The surface this binder covers on its target, a putative tRNA (cytidine(34)-2'-O)-methyltransferase from Bacillota, combines short helical stretches, exposed strand residues and a long loop rich in phenylalanine and lysine. The binder is a helical miniprotein of 80 residues. All structures here, and all calls on whether an edit helps, hurts or leaves binding alone, are computed rather than measured.

Target sequence: MFNVVLIAPEYPGNVGNIGRTCVLTESHLHLVRPFKFDFSNKALKKSGIDYWDKVNLTIHDSMDEFVEFLDDKNFYLVETGAATKYSDVDFKDGDFLIFGREKEGIDQAILEKYKEKIITIPMTKKIDRSLNLANSVNIVLYEALRQNDFKF

Starting binder: SREKEDRFIILAFKLLYGAGDEENARSLAYQLLEIAKNDPELREQLRKIAEMIKENGEEIFEDADLRIEIADKVLEALDQ

Co-folded model of the target and the binder:
Amino acid sequence: MFNVVLIAPEYPGNVGNIGRTCVLTESHLHLVRPFKFDFSNKALKKSGIDYWDKVNLTIHDSMDEFVEFLDDKNFYLVETGAATKYSDVDFKDGDFLIFGREKEGIDQAILEKYKEKIITIPMTKKIDRSLNLANSVNIVLYEALRQNDFKF
Amino acid sequence: SREKEDRFIILAFKLLYGAGDEENARSLAYQLLEIAKNDPELREQLRKIAEMIKENGEEIFEDADLRIEIADKVLEALDQ
């Protein structure tokens, strides 16, 4: 139904949690290299449910290859500070929801190339922190699902 | 190779976030050992996974005794 894309994810706990969400929503998970996972970070609590065996997962070899892959796709870049709120777009079946690294976000060159595709989760400006990656995915994905009547 | 690294990553996520039955967990650990066998970087990553499971398994897994036992066997194999 929807495609969740993580560009160069840094923390396996976020990927694990997002994978669970993707299984439960019949969403396709995409990871774009490079990765440097530090598996020595404490893993987040798990449920004991065998959901990761069911993850529909694609790994893309590079950002350049992924950009070429996107050429015929509808997609949005989820990043802070854009004028367009995630709730203001019309999400359609098959859309790609693209998220950046936990700390650095999406590379500036990519944001500049696709500046009309950037959407934002509104947050208070009183705090100099942004949402966790897994929470950001859940917010945008479930709005897209809501607009499409939660068809699983 | 890239294929090898991709498969390692997928299996590592399955071990950490996937099925809890004994046979599957042991199979995943064996497959990770085979993939990492002659790759020093993947051996080090697998060691870190096993050490993390030993240290934190009771907080992470409902079947912690099994997972810690499997992690011990992985570390023993990596020390060979």
């Amino acid at each position: 139904m929807f495609n969740v894309v993580l560009i160069a994810p840094e923390y396996p706990g976020n990927v694990g949690n997002i994978g669970r969400t993707c299984v439960l929503t019949e969403s396709h998970l995409h990871l774009v290299r490079p990765f440097k996972f530090d598996f020595s970070n404490k893993a987040l609590k798990k449920s004991g449910i065998d959901y990761w065996d069911k993850v529909n997962l694609t790994i893309h070899d590079s950002m350049d290859e992924f950009v070429e892959f996107l050429d015929d796709k509808n997609f949005y870049l989820v990043e802070t500070g854009a004028a367009t709120k995630y709730s203001d777009v019309d999400f359609k079946d098959g859309d790609f929801l693209i998220f950046g690294r936990e700390k650095e976000g999406i590379d500036q060159a990519i944001l500049e190339k696709y500046k009309e595709k950037i959407i934002t989760i509104p947050m208070t400006k009183k705090i100099d922190r942004s949402l966790n990656l897994a929470n950001s995915v859940n917010i945008v994905l479930y709005e897209a699902l809501r607009q499409n009547d939660f068809k699983f | 190779s890239r294929e090898k690294e991709d498969r390692f990553i997928i299996l590592a996520f399955k071990l950490l976030y996937g099925a809890g039955d004994e046979e599957n967990a042991r199979s995943l650990a064996y497959q990770l050992l085979e993939i990492a066998k002659n790759d020093p970087e993947l051996r080090e990553q697998l060691r870190k996974i096993a050490e993390m499971i030993k240290e934190n398994g009771e907080e992470i897994f409902e079947d912690a005794d099994l997972r810690i036992e499997i992690a011990d066997k992985v570390l023993e194999a990596l020390d060979q």

At the start, binder helix 1 runs from target R33 and D61, across a hydrophobic patch, to target W52 and D53, while helix 3 lies along the long loop. Each design edits the best binder so far, which I call the parent sequence.

The predicted consequence of F61→W is preserved binding. Binder F61, in the loop after helix 3, rests against target K46, whereas tryptophan only grazes it. Binder I60 picks up K46 instead, and both it and binder M52 leave target A43. The larger ring seems just to reshuffle contacts, and the parent sequence stays.

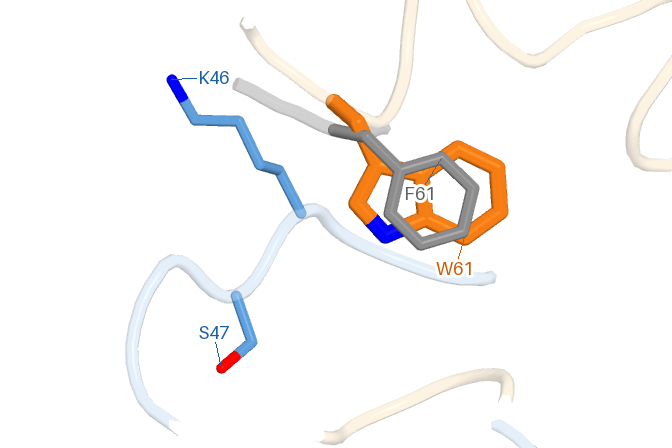
F61→W beside target K46 and S47, with the old side chain gray, the new one orange and target residues blue. Here and below, any dashes link polar atoms that lie close in one sampled model; only those that persist from model to model count as bonds in the text.

A12→Y + I49→M on the binder sends predicted binding down against the parent sequence. Both original residues, on helices 1 and 3 respectively, touch target F39. The variant has no reliable bound model, so its contacts are unknown. Larger side chains may crowd the phenylalanine, but either edit could be responsible.

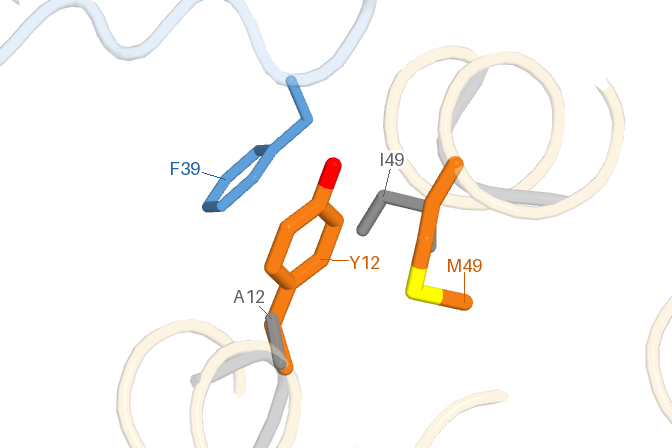
A12→Y + I49→M around target F39, overlaid on the parent's pose.

With K14→N, the binder is expected to grip the target worse. The helix 1 lysine lies against target D53, and no dependable placement emerges for the variant. Asparagine is shorter, uncharged and a poorer helix former, so the cost could come from weaker attraction to the aspartate or from a less stable helix.

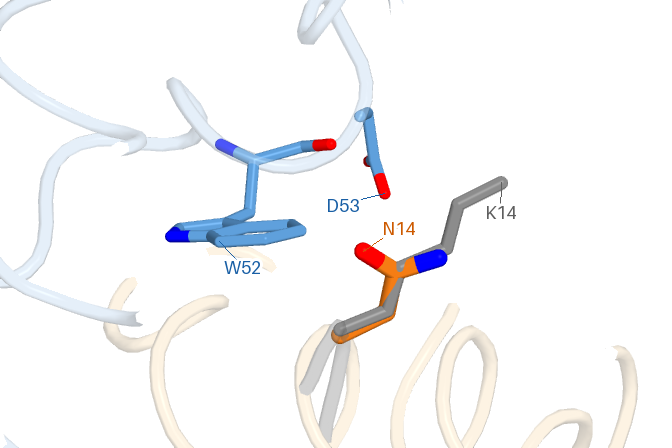
K14→N near target W52 and D53, overlaid on the parent's pose.

The computed consequence of E5→D + Q45→F is weakened binding. Binder E5 in helix 1 forms a salt bridge with target R33, while Q45 in helix 3 only skims target F37 and F39. The new complex is too uncertain to read. Aspartate keeps the charge but may lack the reach, though its effect cannot be separated from the phenylalanine's.

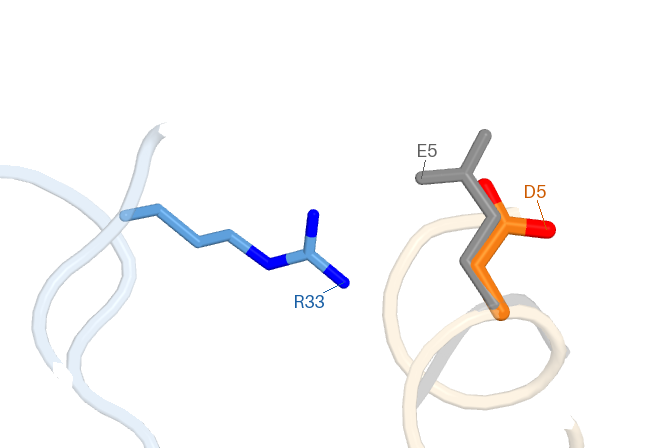
E5→D beside target R33, superimposed on the parent's pose.

F13→I + E62→W takes modelled binding below that of the parent sequence. Binder F13 sits in helix 1, nestled among target P12, V15, G16, F37 and W52, whereas the binder's loop residue E62 hardly reaches target K46. I suspect isoleucine cannot fill the space the flat ring occupies, but with paired edits and no trustworthy pose, that remains an inference.

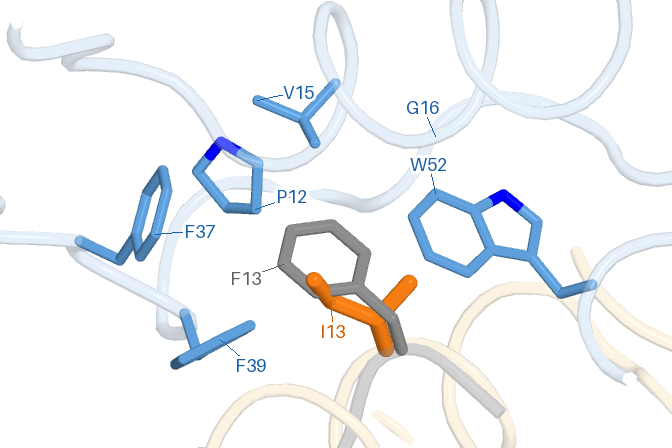
F13→I among target P12, V15, G16, F37, F39 and W52, overlaid on the parent's pose.

With R2→E + A12→Y, the predicted grip is worse. Binder R2, at the start of helix 1, lies against the like-charged target R33, but also makes a salt bridge to target D61 and a hydrogen bond to its backbone. The variant cannot be placed reliably. Glutamate could repel target D61, and tyrosine may crowd target F39. Both designs containing A12→Y fare worse, though neither tests it alone.

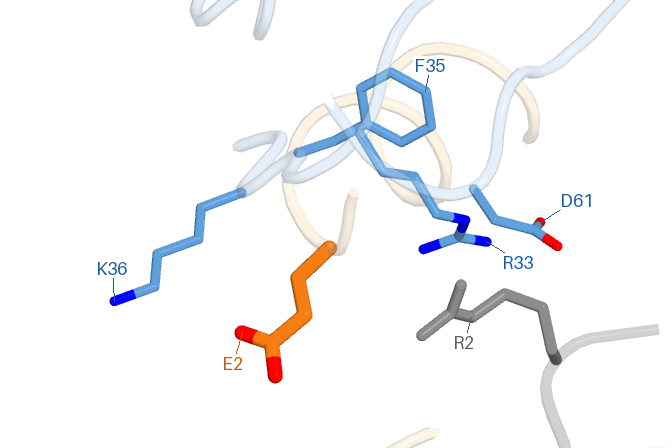
R2→E near target R33, F35, K36 and D61, superimposed on the parent's pose.

The expected consequence of I49→R is weaker binding. This helix 3 isoleucine leans on target F39, and here it changes alone. No clear bound arrangement is found for arginine. A long, charged side chain probably suits this spot less well than a compact hydrophobic one, since burying a charge without a partner is costly.

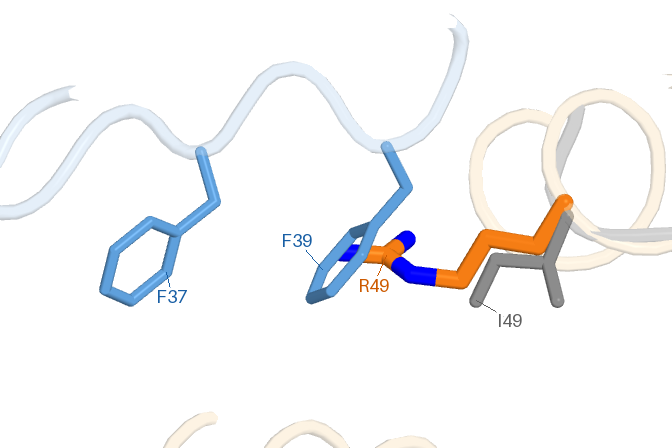
I49→R beside target F37 and F39, overlaid on the parent's pose.

R2→Q + D6→Y on the binder lowers predicted binding relative to the parent sequence. These helix 1 edits remove the charges behind the salt bridges from binder R2 to target D61 and from binder D6 to target R33. Tyrosine also adds bulk where the aspartate meets target I59. Either could matter, and the variant's pose is too doubtful to decide.

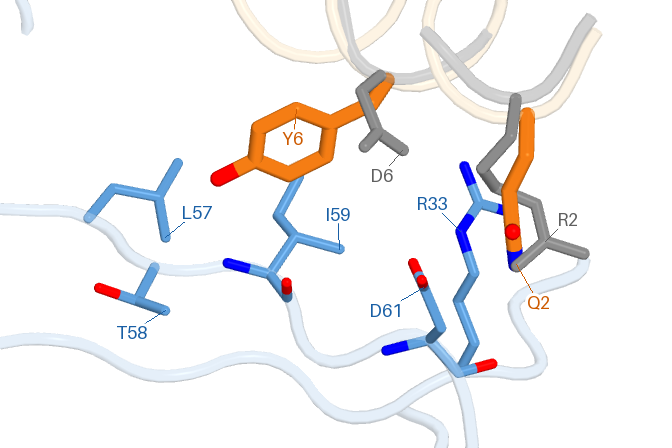
R2→Q + D6→Y near target R33, L57, I59 and D61, overlaid on the parent's pose.

With Y17→F + I49→V, the binder is modelled to grip about the same. In helix 1, phenylalanine keeps the tyrosine's contacts with target G16 and W52 and adds target P12 and L44, while valine still meets target F39. Binder M52 shifts from target A43 to L44, and binder I10 and K14 lose target L57 and D53 respectively. Keeping an aromatic ring and a branched hydrophobe apparently suffices, but neither edit is carried forward.

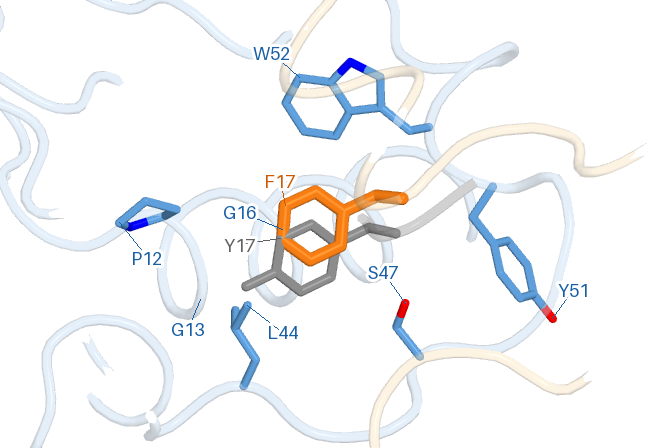
Y17→F among target P12, G13, G16, L44 and W52.

The predicted consequence of D6→N is strengthened binding. The helix 1 aspartate pairs with target R33 but also sits close to the negative target D61. Asparagine hydrogen-bonds to both and still touches target I59. Relief of that repulsion plausibly outweighs the lost salt bridges, including the one from binder R2 to target D61. This design becomes the parent sequence.

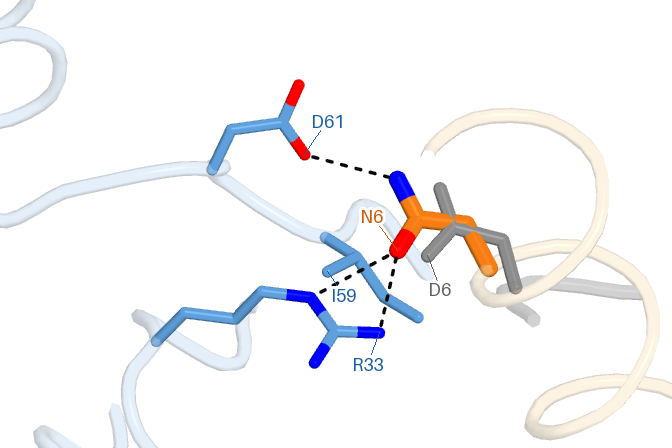
D6→N with target R33, I59 and D61.

I10→F + Y17→N drops computed binding far below the parent sequence. In the parent's helix 1, I10 lies on target strand residues L57 and I59, while Y17 contacts target G16, L44 and W52 and hydrogen-bonds to the backbone of target P12. The variant yields no credible pose. Losing the ring at position 17 is a plausible cause, given that phenylalanine is tolerated there, but F10 could also be too bulky.

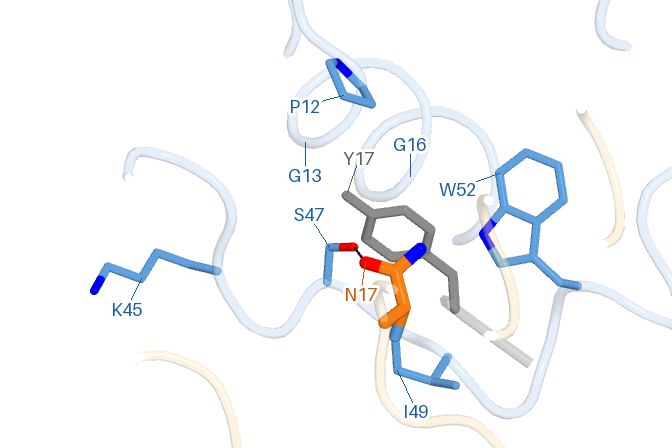
Y17→N near target P12, G13, G16 and W52.

With G20→S + R67→Y, the binder is predicted to grip far better. Neither old residue has a steady target contact in the parent. Serine, in the loop after helix 1, hydrogen-bonds to target D53 through both backbone and side chain, while the helix 4 tyrosine merely brushes target I49.

Elsewhere, binder G18 gains a backbone-to-backbone hydrogen bond with target W52, binder E59 a salt bridge with target K42, and binder D63 a hydrogen bond to the backbone of target I49, although binder I9 leaves target F37. The contacts point toward serine without isolating it. Both edits enter the parent sequence.

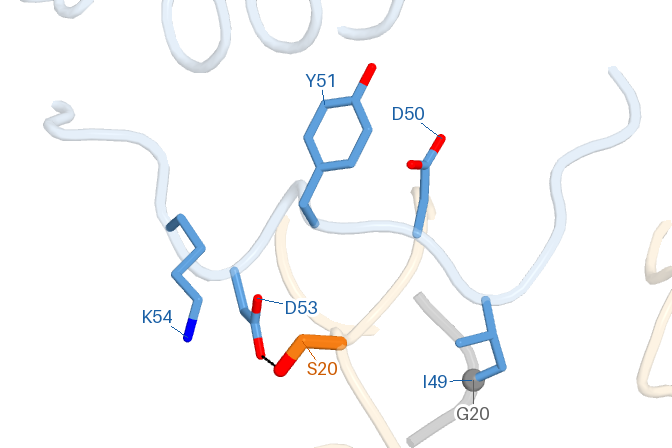
G20→S beside target D50, Y51, D53 and K54, with the old binder laid onto the new pose.

The modelled consequence of N56→E + I60→V is stronger binding. Both positions are in helix 3. Binder N56 already rests on target K42, and glutamate keeps that contact while adding a salt bridge, as binder E59 loses its own to the same lysine. Position 60 stays at the fringe of the target loop either way. A better-placed negative charge is a reasonable explanation, though valine may contribute, and both edits are kept.

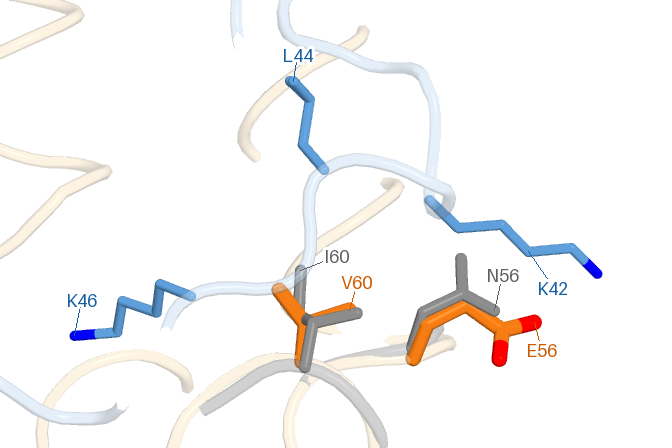
N56→E + I60→V with target K42, L44 and K46.

S20→G + V60→I on the binder puts predicted binding far below the parent sequence. Both edits restore starting residues. Glycine gives up the serine's hydrogen bonds to target D53, while isoleucine, like valine, only skirts the target loop. Binder M52 and F61 also lose hold of target K42 and K46 respectively. Since binder Y67 is still present, this strengthens the case for serine, although the edit at position 60 prevents a clean test.

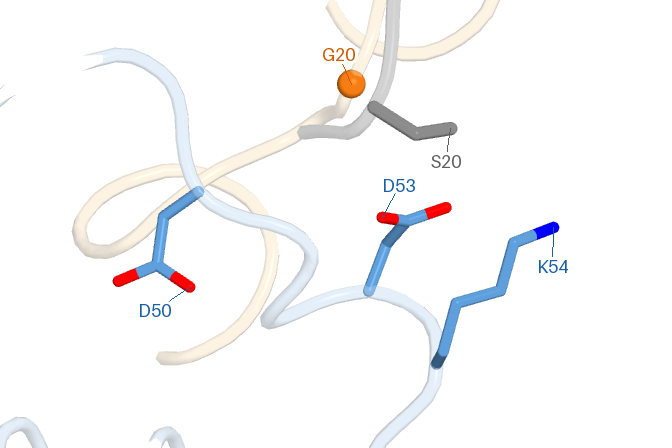
S20→G near target D50, D53 and K54.

With K48→R + E62→R, the expected grip is about the same. At binder position 48 in helix 3, either side chain scarcely reaches target S40. The binder's loop residue E62 rests on target S47, while its replacement only grazes target G48, and binder M52 gains contact with target K46. These peripheral positions seem tolerant, even of a charge reversal. The parent sequence is unchanged.

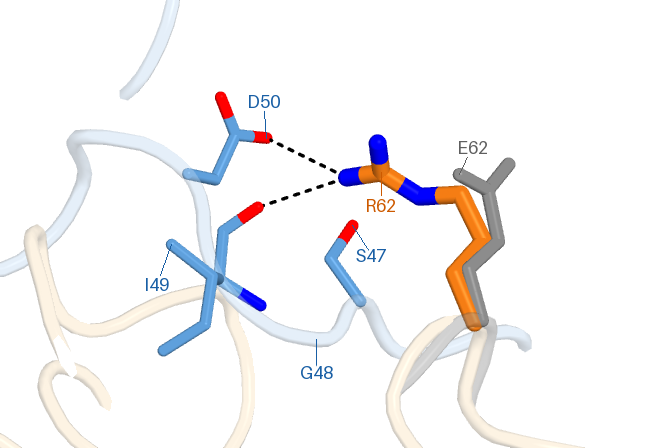
E62→R beside target S47, G48, I49 and D50.

The computed consequence of L28→A is greatly weakened binding. This helix 2 leucine makes only glancing contact with target D53, and alanine makes no steady contact, so direct contacts do not explain the size of the drop. Binder G18 does lose its backbone hydrogen bond to target D53. Perhaps leucine supports the binder's own fold and thereby positions the loop after helix 1. The edit is not kept.

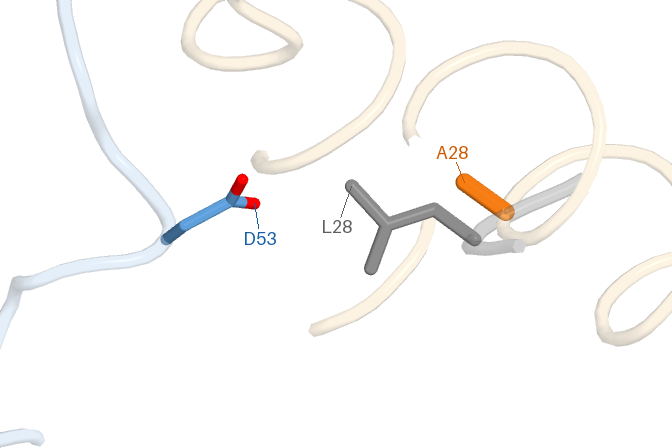
L28→A near target D53.

The best design overall carries D6→N + G20→S + N56→E + I60→V + R67→Y. It is predicted to bind far better than the start, and its interface is modelled with confidence.

Final binder: SREKENRFIILAFKLLYGASDEENARSLAYQLLEIAKNDPELREQLRKIAEMIKEEGEEVFEDADLYIEIADKVLEALDQ

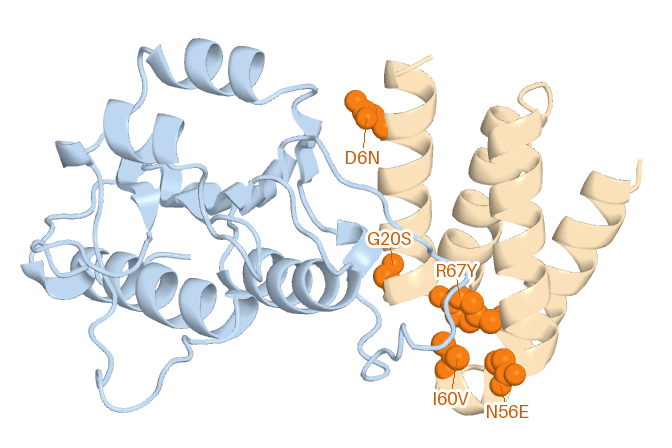
The whole final complex, with the target pale blue, the binder pale orange and side chains that differ from the start as orange spheres.

For this target, the predictions favor a hydrophobic center with well-matched polar edges. In the center, that means aromatic rings at binder positions 13 and 17 against the patch around target P12 and W52, and isoleucine at binder position 10 over target L57 and I59. Beside target F39, they favor keeping binder position 12 small and 49 compact and hydrophobic. Most of these preferences rest on paired edits, so hold them loosely.

At the edges, the predictions favor a neutral hydrogen-bonding residue at binder position 6, between target R33 and D61, with binder R2 and E5 retained. They also favor binder K14 and S20 near target D53, backbone pairing through binder G18, and an acid at binder position 56 facing target K42. They argue against crowding target F39 or putting arginine next to it, removing the helix 1 aromatics, and trimming binder L28, which appears to matter despite hardly meeting the target.